# Nanobody swaps against the fimbrial protein HifB

The nanobody covers a patch of β-strands and adjoining loops on HifB, a fimbrial protein of Haemophilus influenzae. The strands display aliphatic side chains alongside charged ones, and the binder meets them with CDR1 and CDR3.

Target sequence, possibly a single domain: MLDIPPKPDAAFLAKHGSFMQIAIRSRLKLFYRPAKLSLDPFDAMKKVVFKATPKGVLVDNQTPYYMNYIGLLHQNKPAKNVKMVAPFSQAVFEAKGVRSGDKLKWVLVNDYGADQEGDAIAQ

Starting nanobody: QVQLQESGGGLVQAGGSLRLSCTASGRTFIIRTMGWFRQAPGKDREFVAAIRRNDGSTDNAGSVKGRFTISRDNAKNTVYLQMNSLKPEDTAVYYCAASLLRRAISESDYQYWGQGTQVTVSS

The two are predicted to dock like this:
Amino acid sequence: MLDIPPKPDAAFLAKHGSFMQIAIRSRLKLFYRPAKLSLDPFDAMKKVVFKATPKGVLVDNQTPYYMNYIGLLHQNKPAKNVKMVAPFSQAVFEAKGVRSGDKLKWVLVNDYGADQEGDAIAQ
Amino acid sequence: QVQLQESGGGLVQAGGSLRLSCTASGRTFIIRTMGWFRQAPGKDREFVAAIRRNDGSTDNAGSVKGRFTISRDNAKNTVYLQMNSLKPEDTAVYYCAASLLRRAISESDYQYWGQGTQVTVSS
Repeated sequence: MLDIPPKPDAAFLAKHGSFMQIAIRSRLKLFYRPAKLSLDPFDAMKKVVFKATPKGVLVDNQTPYYMNYIGLLHQNKPAKNVKMVAPFSQAVFEAKGVRSGDKLKWVLVNDYGADQEGDAIAQ
Repeated sequence: QVQLQESGGGLVQAGGSLRLSCTASGRTFIIRTMGWFRQAPGKDREFVAAIRRNDGSTDNAGSVKGRFTISRDNAKNTVYLQMNSLKPEDTAVYYCAASLLRRAISESDYQYWGQGTQVTVSS
């Protein structure tokens, strides 16, 4: 069991009791990071690319963070097979009729167990 | 996916009470808000009440405020609508709905719907 590397307040960590992000980021505690981080997790959420495909939406996470998606909405309809997307990884979320330029809404659970919502444009 | 099943509808005399139930199954951990809508014959479906998973806060439509109470049992993935002081105008099909969004007040904010349960209030 490993602690989360980011510095959230202790009450927040205790309240959530989640080890999902802590366990995944446990190896970060083994090494001091001498250089400043270039991308904070909130900005990273905004850098994930969503591409229209015939099967739905290709979610391309070219960030160093896990993106624990719990929902993706197109025209207020939920995509299927929504899941966590590992760092530097891709997944396809199934949705009908997604076209380039369409607005999407995503929902994820962040490293601290809190829900985050945001928008994206399908490319 | 999330499935919703309503129960508890029926015929009741004006001034009476009914309690509706809605049980969620499937990927229930993604649900952030559950609510009730109703549709009277020839009318648009309208919001009745909603309850948020995270803090149990509720919203009620003005037309039912003080008469209807939404509540939950998170262990059973169930929400309830206690309907008191029923009027003939409350006659409708009542639908349970679930949303991936914490702020879900309009019909389009809800992604999952039950099949509805009839409530008939006689004079």

Numbering runs sequentially along each chain and follows no antibody scheme. In the starting CDR1, I30 rests on target I70 and R32 pairs with target D115. In CDR3, L101 lies against target L73, K105 and E117, and the R102 backbone hydrogen-bonds to that same glutamate. Binder Q111 and Y112 meet P78 in a target loop. All structures and binding outcomes here are computational estimates, and none has been measured.

Trial 1. L100→W and L101→H replace two CDR3 leucines, the first only grazing the target and the second seated on target L73, K105 and E117. The pair ranks far lower than the starting design. No reliable pose emerges; the bulk of tryptophan, the polarity of histidine or both may suit this partly aliphatic surface poorly.

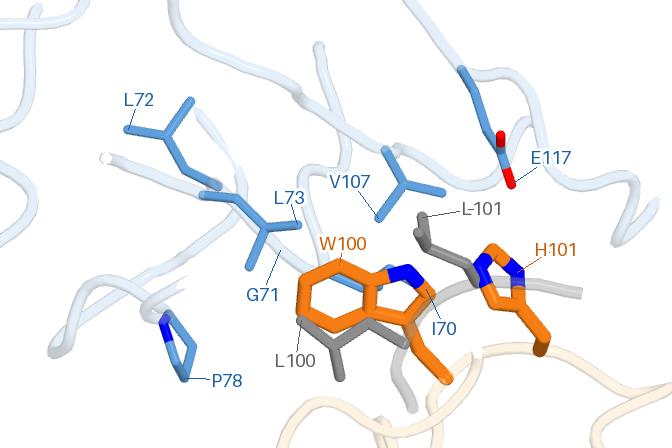
L100→W and L101→H near target G71, L73, V107 and E117, with old side chains gray, new ones orange and target residues blue. The close-ups each come from a single predicted structure, whose polar contacts are dashed; only those that persist from model to model count as bonds in the text.

Trial 2. R32→Q removes the CDR1 charge that forms a salt bridge with target D115. The swap is predicted to be deleterious. Glutamine still touches D115 and hydrogen-bonds to it, which suggests that a neutral partner cannot make up for the lost charge pairing.

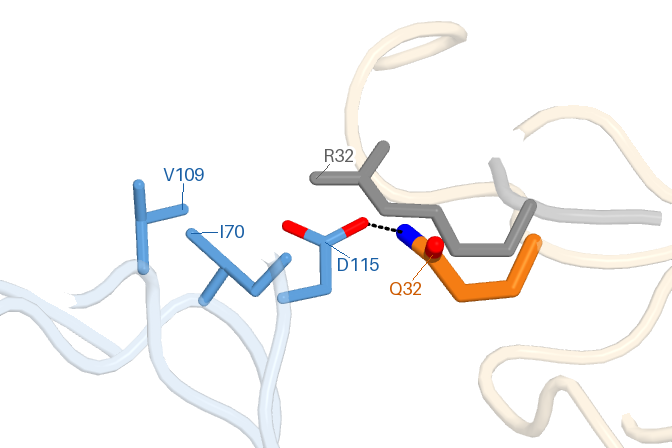
R32→Q beside target I70, V109 and D115.

Trial 3. Y112→P replaces the CDR3 ring that leans on target P78. This variant ranks far lower, and its position on the target is uncertain. Proline removes the aromatic surface and restricts the backbone, either of which could unsettle this end of the loop.

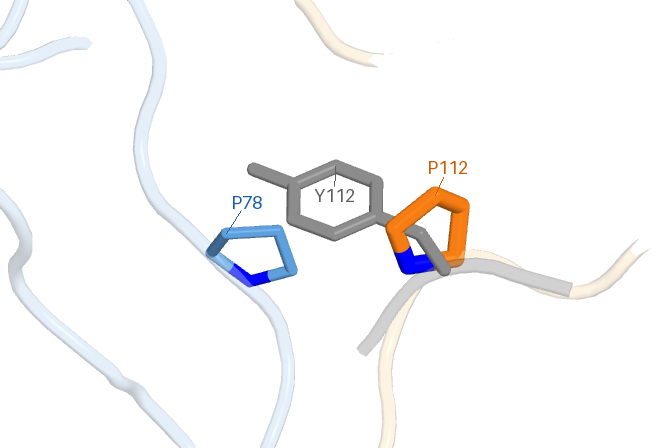
Y112→P laid onto the earlier pose, next to target P78.

Trial 4. S106→K and Y110→F alter two CDR3 residues that have no consistent contact with the target. The result ranks higher and becomes the best design so far. Neither new side chain engages the target, although binder R102 now rests against target D115. An indirect effect on loop shape is possible, but the contacts do not show which swap helps.

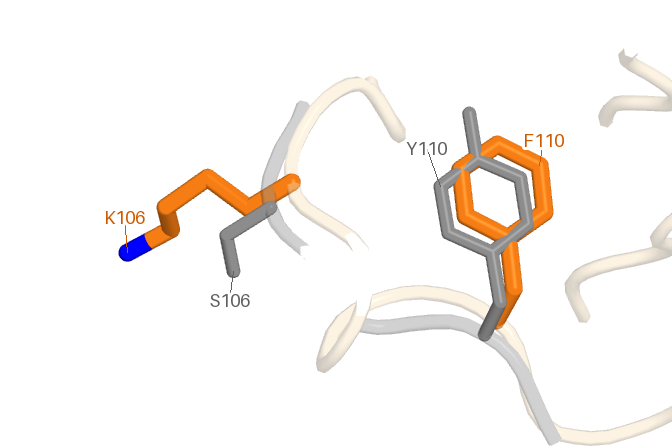
S106→K and Y110→F, with no target residue close enough to draw.

Trial 5. Q111→G deletes the side chain that spans target L73 and P78. The predicted effect is strongly deleterious. No dependable complex is modelled, plausibly because glycine both empties the space between the target's strand and loop and loosens CDR3.

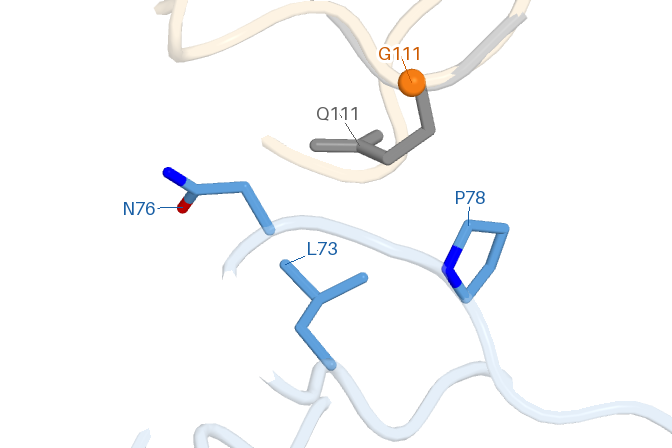
Q111→G laid onto the earlier pose, with target L73, N76 and P78.

Trial 6. L101→F changes the leucine lying on target K105 and E117, while Q111→R changes the glutamine on target L73 and P78. Together they rank far lower than the best design so far. The binder cannot be placed with confidence. Both replacements are larger and may crowd the interface, though their effects cannot be separated.

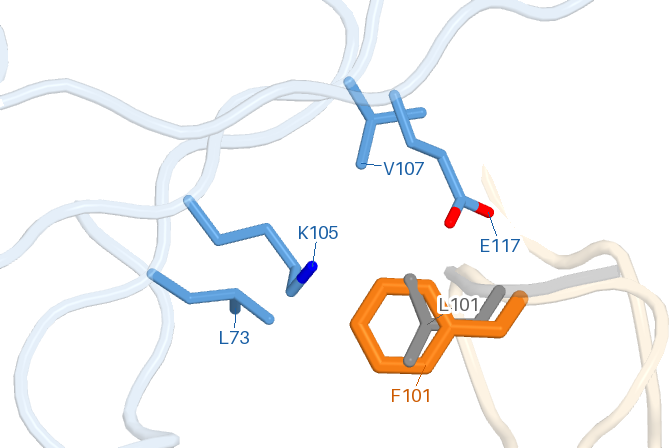
L101→F laid onto the earlier pose, among target L73, K105, V107 and E117.

Trial 7. L100→G and S108→G remove a leucine that now touches target L73 and a serine that brushes target N76. The combination is predicted to be strongly deleterious and yields no trustworthy pose. Lost hydrophobic contact and the flexibility of two added glycines are both reasonable explanations.

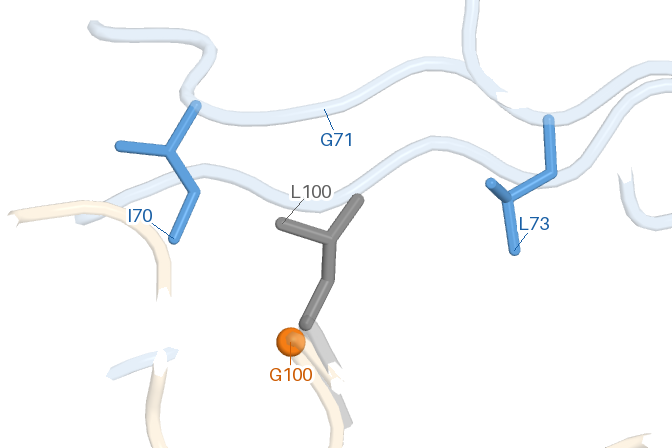
L100→G laid onto the earlier pose, near target I70, G71 and L73.

Trial 8. L100→I reshapes the side chain on target L73, and R102→K exchanges the basic residue against target D115. This design ranks higher, so both swaps are carried forward. I100 covers target G71 and V107 as well as L73, while K102 keeps the D115 contact and bonds through its backbone to target E117. Target N76 also gains hydrogen bonds from binder Q111 and the backbones of S108 and F110. Isoleucine may fit the hollow over the target's glycine and help the loop settle, but lysine could share the credit.

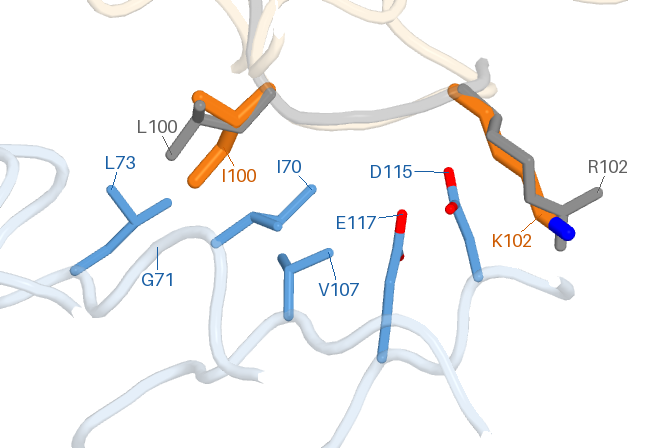
L100→I and R102→K with target G71, L73, V107, D115 and E117.

Trial 9. I30→Y puts an aromatic ring where CDR1 meets target I70. It ranks far lower. Tyrosine still touches I70, and binder K102 even gains a hydrogen bond to the backbone of target D115, so the contacts do not explain the drop. The larger, more polar ring may simply fit less well.

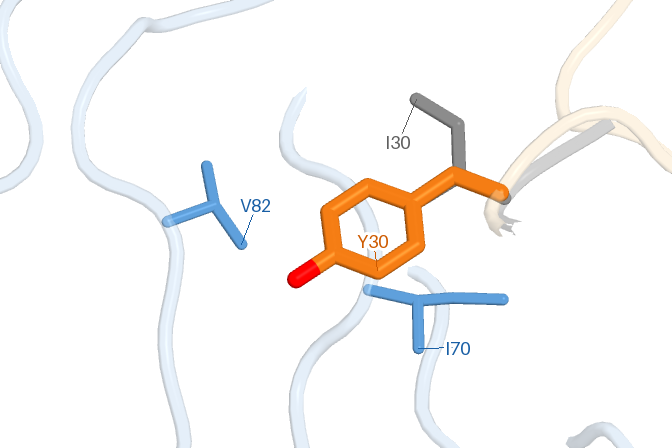
I30→Y near target I70 and V82.

Trial 10. I30→L moves the branch point of the same side chain on target I70. The swap is predicted to be deleterious, though less so than tyrosine. Leucine keeps the contact and has the same size, so the preference for isoleucine probably reflects its β-branched shape.

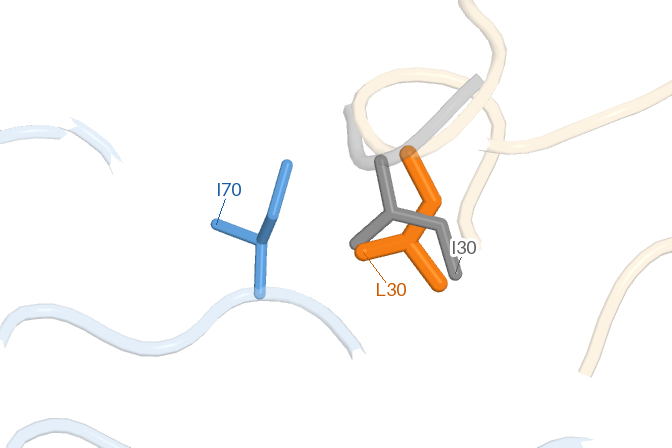
I30→L against target I70.

Trial 11. I100→A trims the side chain covering target G71, L73 and V107, and F110→L changes a residue whose backbone bonds to target N76. The variant ranks far lower, with no convincing bound arrangement. Alanine is probably too small to cover the patch, although a contribution from position 110 cannot be excluded.

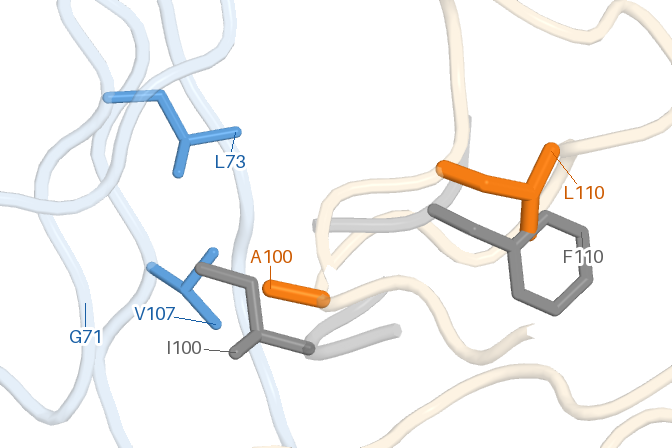
I100→A and F110→L, with target G71, L73 and V107.

Trial 12. L101→I alters the residue on target L73, K105 and E117, and F110→R adds a charge where the backbone bonds to target N76. The pair is predicted to be deleterious. R110 preserves its backbone bond, but I101 only skims K105 and E117, and binder K102 loses its hydrogen bond to E117. These changes point toward poorer reach at 101 without isolating it.

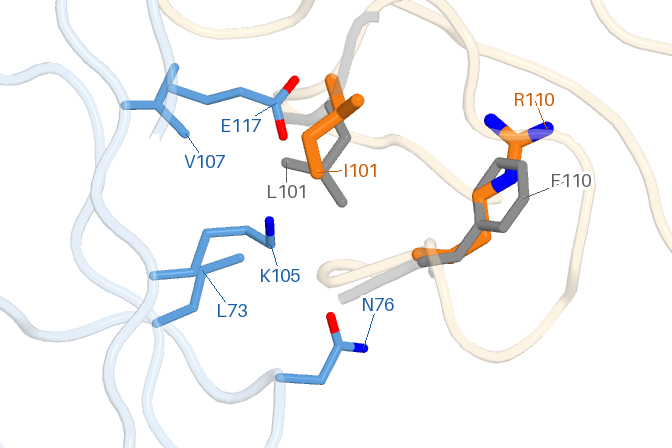
L101→I and F110→R with target L73, N76, K105 and E117.

Trial 13. D109→E lengthens an acidic CDR3 residue that lightly touches target N76. Predicted to be beneficial, it joins the best design so far. Glutamate makes the same glancing contact, so the interface offers no clear reason for the gain.

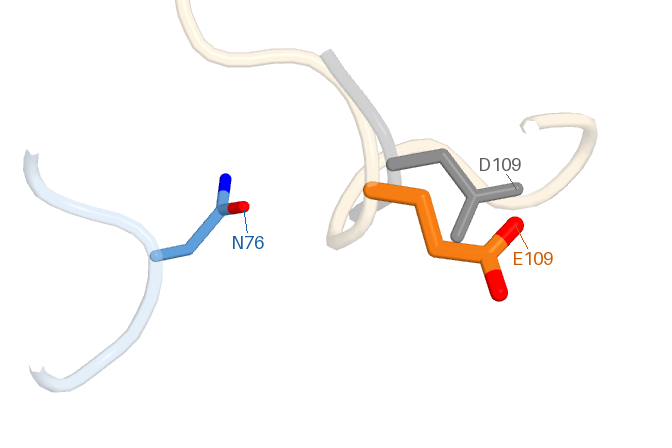
D109→E beside target N76.

Trial 14. L101→V shortens the side chain lying across target L73, K105 and E117. The design ranks lower. Valine makes only faint contact with all three, much as isoleucine falls short in trial 12. This position seems to need leucine's branch farther from the backbone, where it can reach L73 and the hydrocarbon stems of the charged pair.

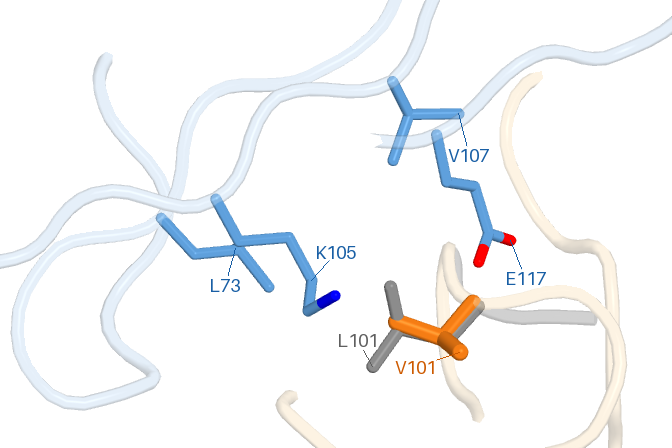
L101→V among target L73, K105, V107 and E117.

Trial 15. F29→Y adds a hydroxyl to a CDR1 residue with no lasting target contact, and L101→F enlarges the residue on target L73, K105 and E117. The prediction is strongly deleterious. F101 keeps those partners and adds target V107, while Y29 grazes target I70. Binder Q1 reaches target K80, and binder R27 bonds to the backbone of target V82. However, binder I100 leaves target G71, and the K102 and S108 backbones lose their bonds to target E117 and N76. The ring may be displacing CDR3, which would fit trial 6, but neither trial tests it alone.

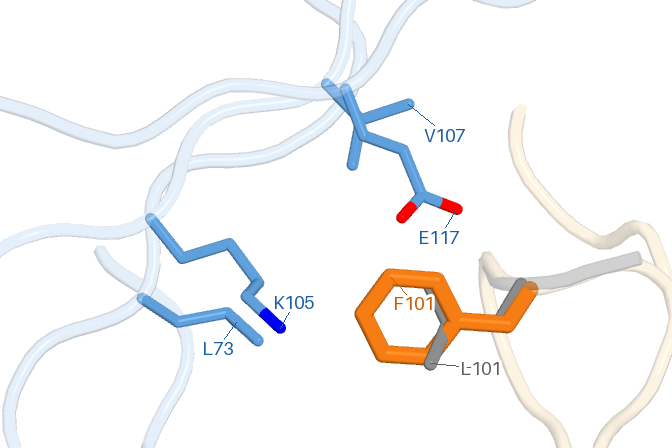
L101→F with the old binder laid onto the new pose, near target L73, K105, V107 and E117.

Trial 16. S108→P changes a residue whose backbone bonds to target N76, and E109→N changes its neighbor, which only brushes N76. This pair ranks far lower. P108 scarcely meets N76, N109 has no stable contact, and the hydrogen bonds to N76 from binder positions 108, 110 and 111 all disappear. Proline may bend the loop out of register, though the swap at 109 could also matter.

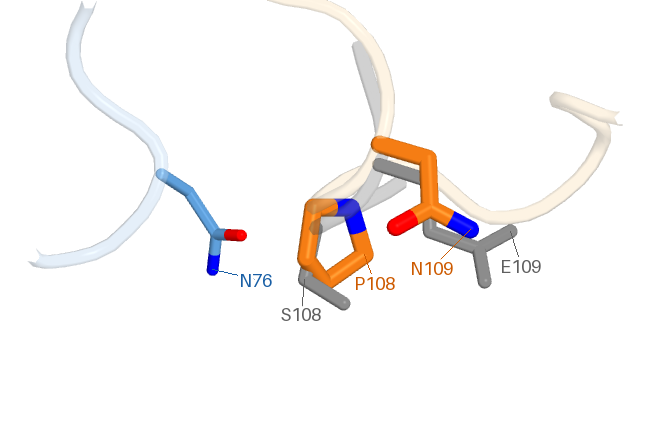
S108→P and E109→N near target N76.

The best design overall comes from trial 13 and carries L100→I, R102→K, S106→K, D109→E and Y110→F. It ranks far higher than the starting nanobody, and its interface is predicted with confidence.

Final nanobody: QVQLQESGGGLVQAGGSLRLSCTASGRTFIIRTMGWFRQAPGKDREFVAAIRRNDGSTDNAGSVKGRFTISRDNAKNTVYLQMNSLKPEDTAVYYCAASILKRAIKESEFQYWGQGTQVTVSS

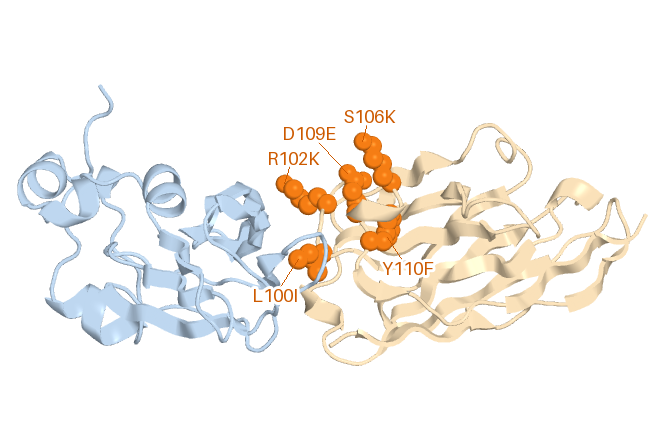
The final complex, with the target pale blue, the binder pale orange and side chains that differ from the start as orange spheres.

On the target's strands, the predictions favor medium-sized aliphatic side chains of particular shapes. These are isoleucine at binder position 30 against target I70, isoleucine at 100 over target G71, L73 and V107, and leucine at 101 across target L73, K105 and E117. Beside the acidic target residues D115 and E117, they favor a salt bridge from binder R32 and a backbone hydrogen bond from position 102, whose lysine is tested only alongside I100.

At the target's loop, the favored design keeps binder Q111 and Y112 against target P78, and holds target N76 through Q111 and the backbones of S108 and F110. Glutamate is preferred to aspartate at binder position 109, and K106 and F110 are favored as a pair, for reasons the contacts leave open.

The predictions argue against neutralizing binder R32, shortening L101, replacing I30 with leucine or tyrosine, and putting glycine or proline into the contacting stretch of CDR3. Aromatic rings at 100 or 101 and very small residues at 100 also appear unfavorable, although that evidence comes from paired swaps.